# Design review: a nanobody against a Spirodela intermedia cystatin

The target was a cystatin domain-containing protein from the duckweed Spirodela intermedia, and the binder was a 119-residue nanobody.

Target sequence: MRTQLPSILLLLAVLSAVAFQSHATKGYPTPGWNRIKKVEDYHVQSIARFAVAEHNRQTGDKLEYVRIYRGYVDGQYYRLFIQATDQVKARKYEAVVFEKLWDKVRELVYFRSSS

Starting nanobody: QVQLVESGGGLVQAGGSLRLSCAASGITFSRYFMGWYRQAPGKERELVAGISGSGSTTYYADSVKGRFTISRDNAKNTVYLQMNSLKPEDTAVYYCAAMGYDDYEPDYWGQGTQVTVSS

The two are predicted to dock like this:
């Protein structure tokens, strides 16, 4: 049995790790993104819950929100690194949400697996 | 029980000022964004001013920009509306509302305070 990942999947995993590290590199600000100091803030938590709920609505998944472990904001965009469970185990995801608070608008821009 | 209690309304001459207060109890106040609504006789209730839970962002209806200022003191569980340069068309019952972030709709309303601006 082959134990190697396909070359494309290995390259994507490496590129994802590099991109993640470059976005999170200390002393080097991510252009446009500002780190959220208190991810436990109720507003930020509500955005994460929306991201999971909207992902479930779009895909038919039944993920349950667990927590945010890192987040960033750029204007009206929130980029949240979250844990959610599929009733088997918790996995990590990256979500970007657009919000116009006073217009009562939220849109899930993307939701993807993160490692 | 959740209570929102408005105060500070009354009769004032045009050009005058009033400061409305809304004291909240029974909620974790900083988790809500707060709004002041008003309803004049025969008109729909409208959002006049809003303030986020942290106070970092605010909203004003065009009809009140530059004249009204919303603020909050989370240590006192209170939201305020400073109303300056009052006009007869500002006459209405003013309501405080607490809005949750999950559906953006008011979860709780105060009973209202009358503001009457005479010419």
């Amino acid at each position: 049995m082959r134990t190697q990942l396909p070359s494309i999947l290995l390259l994507l995993a490496v590129l994802s790790a590099v991109a993640f590290q470059s976005h999170a590199t200390k002393g080097y600000p991510t252009p446009g993104w500002n780190r959220i100091k208190k991810v436990e803030d109720y507003h930020v938590q509500s955005i994460a819950r929306f991201a999971v709920a909207e992902h479930n609505r779009q895909t038919g998944d039944k993920l349950e929100y667990v927590r945010i472990y890192r987040g960033y904001v750029d204007g009206q965009y929130y980029r949240l690194f979250i844990q959610a469970t599929d009733q088997v185990k918790a996995r990590k995801y990256e979500a970007v949400v657009f919000e116009k608070l006073w217009d009562k608008v939220r849109e899930l821009v993307y939701f993807r697996s993160s490692s | 029980q959740v209570q929102l209690v408005e105060s500070g309304g009354g009769l004032v001459q045009a050009g005058g000022s009033l400061r409305l207060s809304c004291a909240a109890s029974g909620i974790t106040f900083s988790r809500y964004f707060m709004g002041w609504y008003r309803q004049a006789p025969g008109k729909e209730r409208e959002l006049v001013a809003g303030i986020s839970g942290s106070g970092s962002t605010t909203y004003y209806a065009d009809s009140v920009k530059g004249r009204f200022t919303i603020s909050r003191d989370n240590a006192k569980n209170t939201v305020y509306l400073q109303m300056n340069s009052l006009k007869p068309e500002d006459t209405a019952v003013y309501y405080c509302a607490a809005m949750g972030y999950d559906d953006y709709e008011p979860d709780y309303w105060g009973q209202g305070t009358q503001v009457t601006v005479s010419s």

Numbering runs sequentially along each chain, not by an antibody convention, and residues belong to the binder unless marked as the target's. The site joined two parts of the target: a helix bearing Y42, H43, S46 and R49, and a stretch from E99 to R106 that presented the hydrophobic pair L101 and W102 among charged neighbours.

All structures and outcomes here were computed, and none has been tested in the laboratory. Each mutant was built on the current lead, meaning the best design up to that point, and compared with it.

## F33Y/G53S

F33 in CDR1 rested against target L101 and W102, while G53 in CDR2 had no lasting contact. All told, the F33Y/G53S mutant was predicted to bind more strongly, and it became the current lead.

Y33 kept both hydrophobic partners, and S53 brushed target D41 and H43. Each substitution added a hydroxyl that may have suited the polar surroundings, but their effects could not be separated.

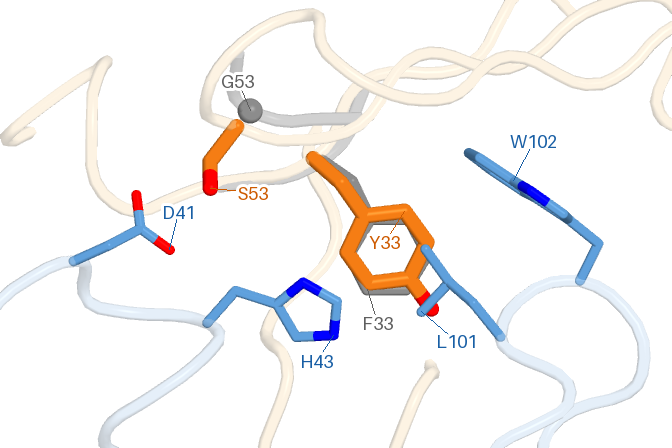
F33Y/G53S beside target D41, H43, L101 and W102, with old side chains gray, new ones orange and target residues blue. Dashes in these pictures mark polar contacts in a single prediction; some don't hold up in repeat predictions, and the text doesn't count them.

## M34F

M34 in CDR1 made no consistent contact with the target. As a variant of the current lead, M34F was a stronger predicted binder and was carried forward.

F34 only grazed target W102. This position usually points into the nanobody core, so the ring may have helped by supporting the loop that carried Y33.

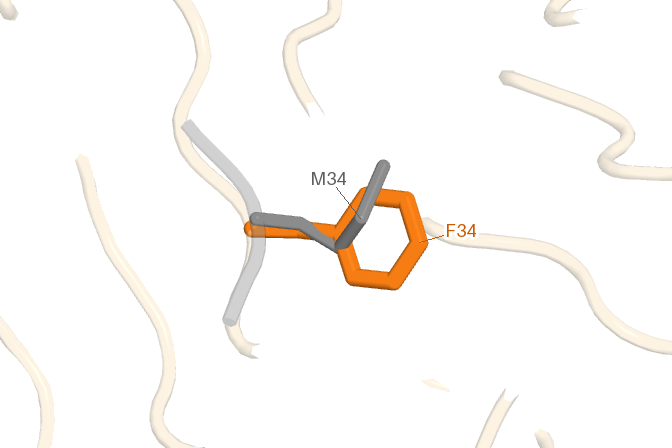
M34F, with no target residue near enough to be drawn.

## S53Y/T58Y/E105Y

In CDR2, S53 lightly touched target D41 and H43, and T58 skimmed target W102. E105 in CDR3 formed a salt bridge with target K104. Once S53Y/T58Y/E105Y was introduced, the predicted interaction weakened greatly.

No reliable binding pose emerged. Crowding at position 53 and removal of the charge at 105 were both plausible causes.

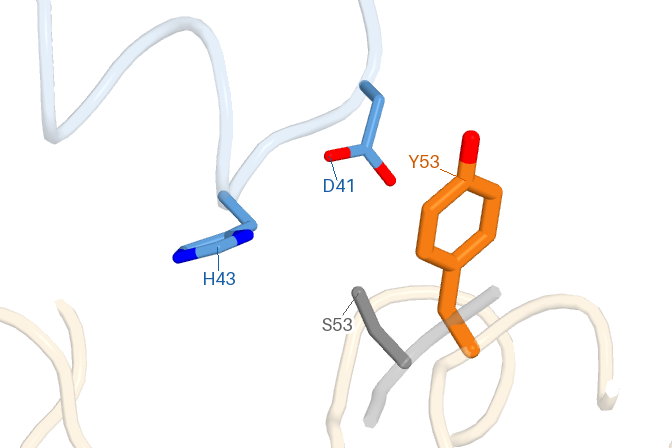
S53Y near target D41 and H43.

## S54D/Y101F

S54 in CDR2 just reached target D41. Y101 in CDR3 lay against target H43 and L101, with backbone hydrogen bonds to target S46 and R106. Set against the current lead, S54D/Y101F showed inferior predicted binding.

F101 retained all of these contacts except the bond to target S46, and D54 had no steady partner. The lost bond may have mattered, as may repulsion between the new carboxylate and target D41.

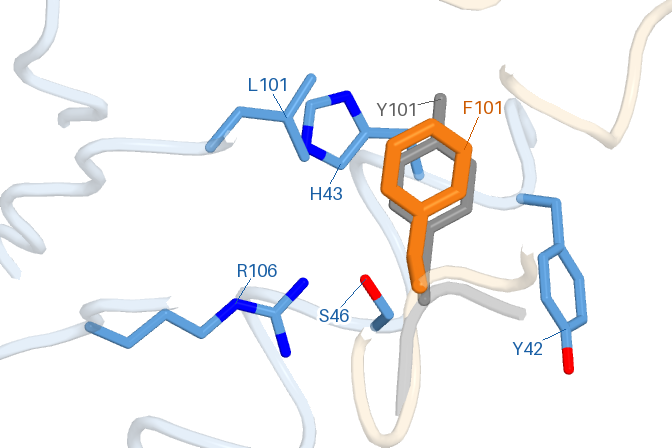
Y101F among target Y42, H43, S46, L101 and R106.

## S53H

This mutant changed only S53, the small CDR2 residue beside target D41 and H43. Overall, S53H was predicted to bind far more weakly.

The nanobody could not be placed with confidence. Since glycine and serine had both been accommodated, a likely reading was that this position lacked room for a ring.

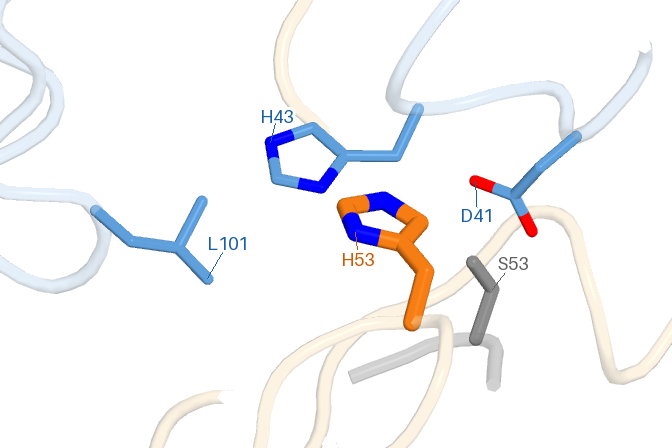
S53H near target D41, H43 and L101.

## S53Y/Y59F/D102Q

S53 bordered target D41 and H43, and Y59 in CDR2 leaned on target W102. D102 in CDR3 made a hydrogen bond to target S46 and a salt bridge to target R49. Relative to the current lead, S53Y/Y59F/D102Q was a much weaker predicted binder.

The pose was again uncertain, as in every mutant with a ring at 53. Neutral glutamine also could not replace the salt bridge, which may have added to the cost.

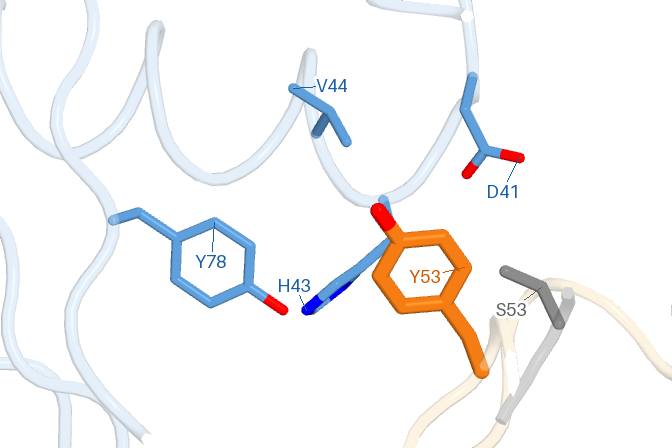
S53Y with target D41, H43, V44 and Y78.

## G50A

G50 in CDR2 made only glancing contact with target W102. With G50A in place, the modelled interaction weakened.

A50 sat against target W102, and Y104 regained a backbone hydrogen bond to target K104 seen in the starting design. However, E105 lost its salt bridge to that lysine. Even a methyl group may have nudged the tryptophan and disturbed the contacts beyond it.

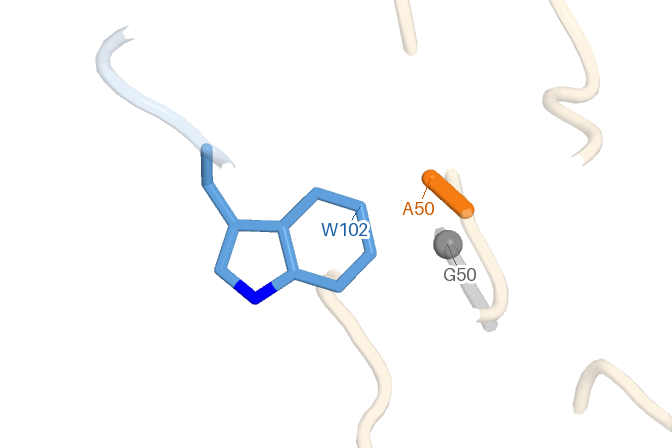
G50A beside target W102.

## S54L/Y59M

S54 lay at the edge of the interface by target D41, and Y59 pressed against target W102. When S54L/Y59M was compared with the current lead, its computed binding was inferior.

L54 and M59 kept the same partners, so the contacts did not explain the decline. Flexible methionine may have matched the flat tryptophan less well than a ring, or leucine may have been ill suited to a polar edge.

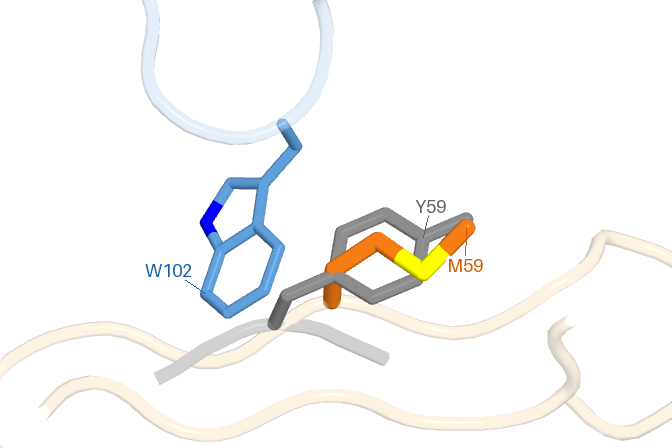
Y59M beside target W102.

## T57L/D107E

T57 in CDR2 grazed target W102, while D107 in CDR3 had no stable contact. Taken together, T57L/D107E was predicted to bind more strongly, and both substitutions were kept.

L57 made light contact with target H43, Y78, L101 and W102, whereas E107 still found no partner. The reach of leucine across this largely aromatic and hydrophobic patch offered an explanation, although neither substitution was tried alone.

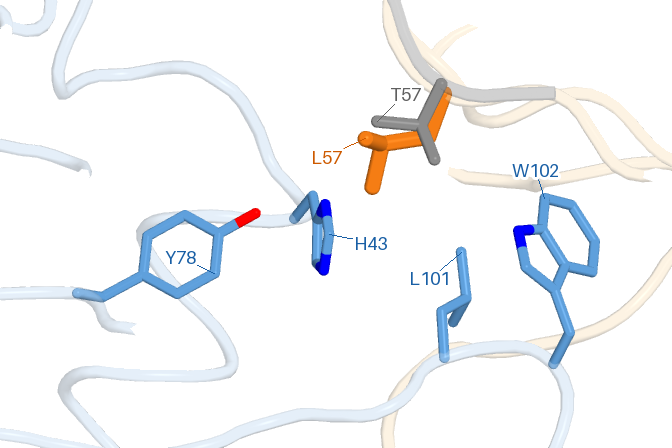
T57L with target H43, Y78, L101 and W102.

## S30Y/G50I/Y59H

S30 in CDR1 brushed target Y42. G50 just reached target W102, against which Y59 rested. As a variant of the current lead, S30Y/G50I/Y59H was a far weaker predicted binder.

The pose shifted. I50 pressed on target L101 and W102, and Y30 and H59 kept the old partners. However, Y33 lost its packing against target W102, and Y101 lost its backbone hydrogen bond to target R106. As with G50A, this suggested that bulk at 50 gained local contact at the expense of the wider interface.

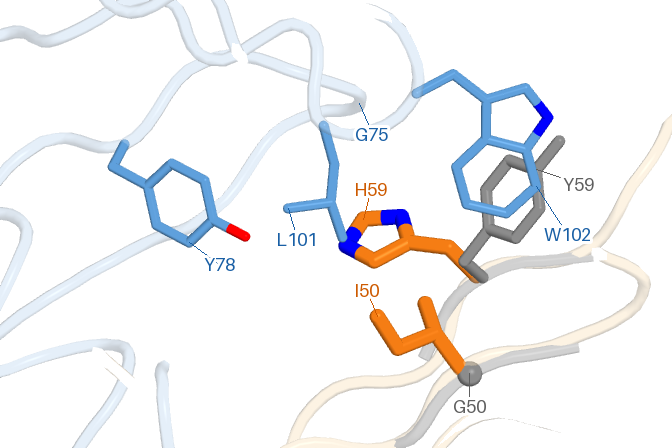
Y59H and G50I with target G75, Y78, L101 and W102, the old binder overlaid on the new pose.

## G100P

G100 in CDR3 had no steady contact but directly preceded the interface residues Y101 and D102. Once G100P was introduced, the predicted interaction weakened sharply.

No dependable pose was found. Proline restricts the backbone and lacks an amide hydrogen, so it may have prevented a loop shape that glycine allowed.

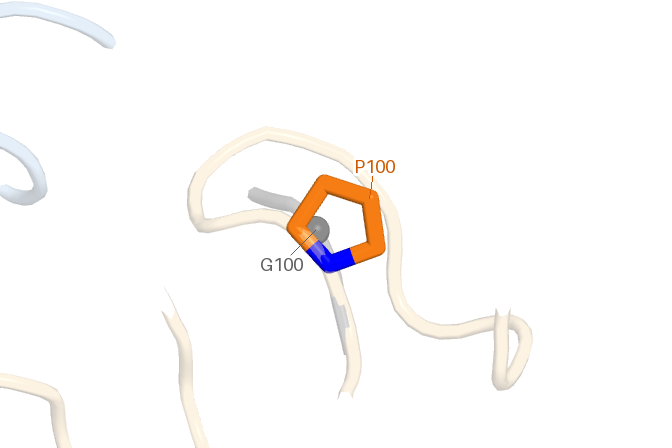
G100P overlaid on the earlier design's pose, with no target residue near enough to be drawn.

## G100P/Y104S

G100 had no target partner, whereas Y104 in CDR3 had several. Its ring lay against target L101, K104 and R106, and it made hydrogen bonds to target E99 and R106, plus a backbone hydrogen bond to target K104. Set against the current lead, G100P/Y104S showed far inferior predicted binding.

The complex could not be modelled confidently. Because G100P alone had done comparable damage, this mutant said little about serine at 104.

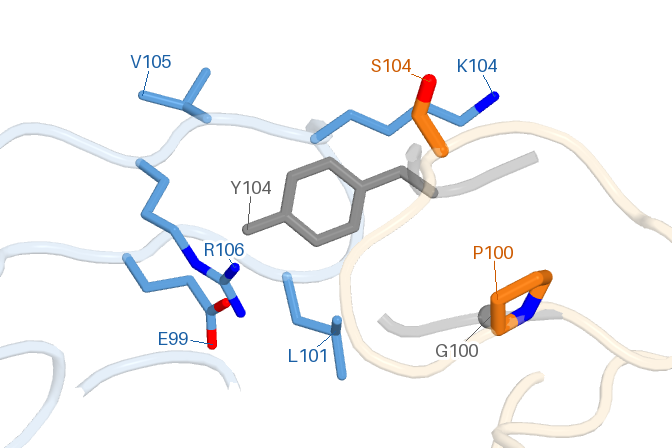
Y104S and G100P overlaid on the earlier design's pose, with target E99, L101, K104, V105 and R106.

## E105D

E105 formed a salt bridge with target K104, and this substitution shortened the side chain by one methylene. All told, the E105D mutant was predicted to bind far more weakly.

D105 still formed the salt bridge, so the contacts did not account for so large a loss.

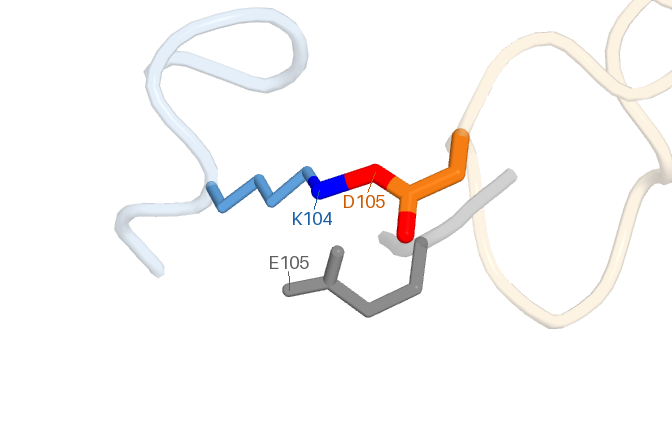
E105D beside target K104.

## Y101V/Y104K

Between them, Y101 and Y104 in CDR3 engaged target H43, E99, L101, K104 and R106. Compared with the current lead, Y101V/Y104K was a much weaker predicted binder.

There was no trustworthy pose to inspect. Removing both rings probably cost packing, and the new lysine may have been repelled by target K104 and R106.

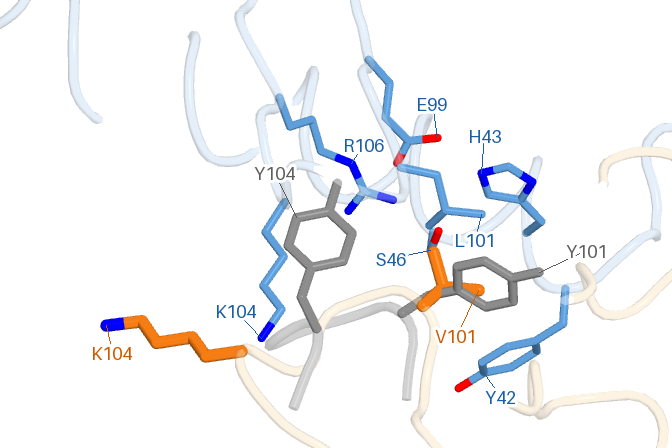
Y101V/Y104K overlaid on the earlier design's pose, with target Y42, H43, S46, E99, L101, K104 and R106.

## F29M/E105D/P106E

Neither F29 in CDR1 nor P106 in CDR3 had a lasting contact, while E105 paired with target K104. Once F29M/E105D/P106E was introduced, the predicted interaction strengthened, and this mutant became the current lead.

None of the three new residues steadily touched the target. Instead, E107 took over the salt bridge to target K104, D102 gained a hydrogen bond to target Y42, and Y104 traded target L101 for target V105. Removing the proline may have let CDR3 settle differently, which would explain why E105D was tolerated here but not alone. A contribution from F29M could not be excluded.

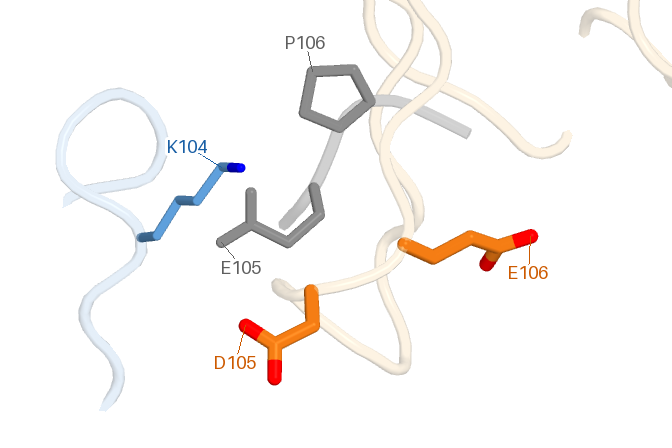
E105D and P106E near target K104.

## R31I/Y59F/Y104P

R31 in CDR1 rested on target Y42, and Y59 on target W102. Y104 engaged target E99, K104, V105 and R106. Set against the current lead, R31I/Y59F/Y104P was indistinguishable in predicted binding and was not adopted.

I31 and F59 preserved their packing, while P104 kept only the backbone hydrogen bond to target K104. Target W102 gained packing from L47 and L57 and a backbone hydrogen bond with F34. These additions may have offset the loss of the Y104 side chain.

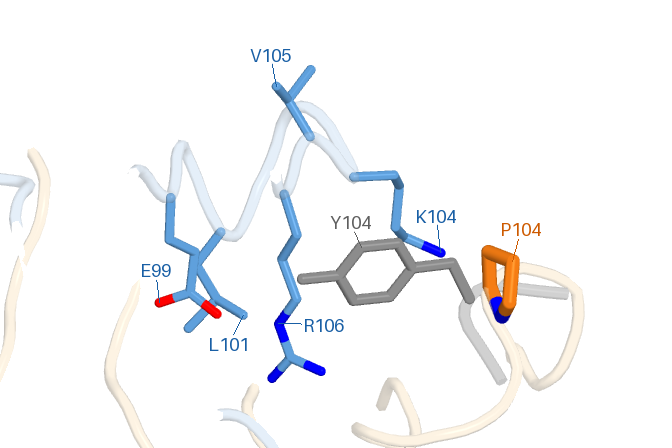
Y104P with target E99, L101, K104, V105 and R106.

## S30Y/Y104E

S30 skimmed target Y42, and Y104 lay along target K104, V105 and R106 while hydrogen bonding to target E99. Overall, S30Y/Y104E was predicted to bind more weakly.

Y30 made fuller contact with target Y42, but E104 held no steady contact, even through its backbone. Losses at 104, perhaps aided by repulsion from target E99, probably outweighed any gain at 30.

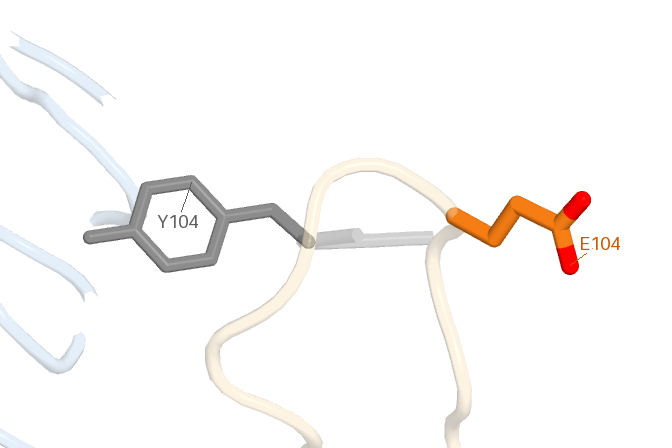
Y104E with the old binder overlaid on the new pose and no target residue near enough to be drawn.

## The final design and what the target favored

The best design was the lead reached with F29M/E105D/P106E, which also carried F33Y/G53S, M34F and T57L/D107E. It was predicted to bind far better than the starting nanobody, with a confidently modelled interface.

Final nanobody: QVQLVESGGGLVQAGGSLRLSCAASGITMSRYYFGWYRQAPGKERELVAGISSSGSLTYYADSVKGRFTISRDNAKNTVYLQMNSLKPEDTAVYYCAAMGYDDYDEEYWGQGTQVTVSS

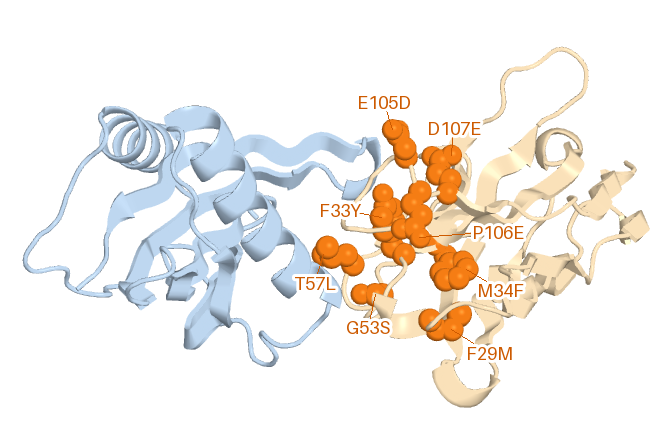
The final complex, with the target pale blue, the binder pale orange and side chains that differ from the start as orange spheres.

The predictions favored aromatic side chains around the target's hydrophobic pair, with Y33 on target L101 and W102, Y59 on target W102, and Y101 spanning target L101 and the helix at Y42, H43 and S46. Position 31 supplied packing against target Y42, which either arginine or isoleucine could provide. Tyrosine at 104 combined packing and hydrogen bonds along the target strands, although proline was tolerated in one combination.

They also favored acidic residues facing the target's positive charges: D102 for target R49, and a glutamate for target K104, at 105 or 107 depending on the surrounding loop. Phenylalanine at 34 was preferred to methionine despite little direct contact.

The changes to avoid, on these predictions, were a side chain at G50, a ring at 53, proline at 100 and E105D on its own. Charged residues at 104 also fared poorly, though they were tried only alongside other substitutions.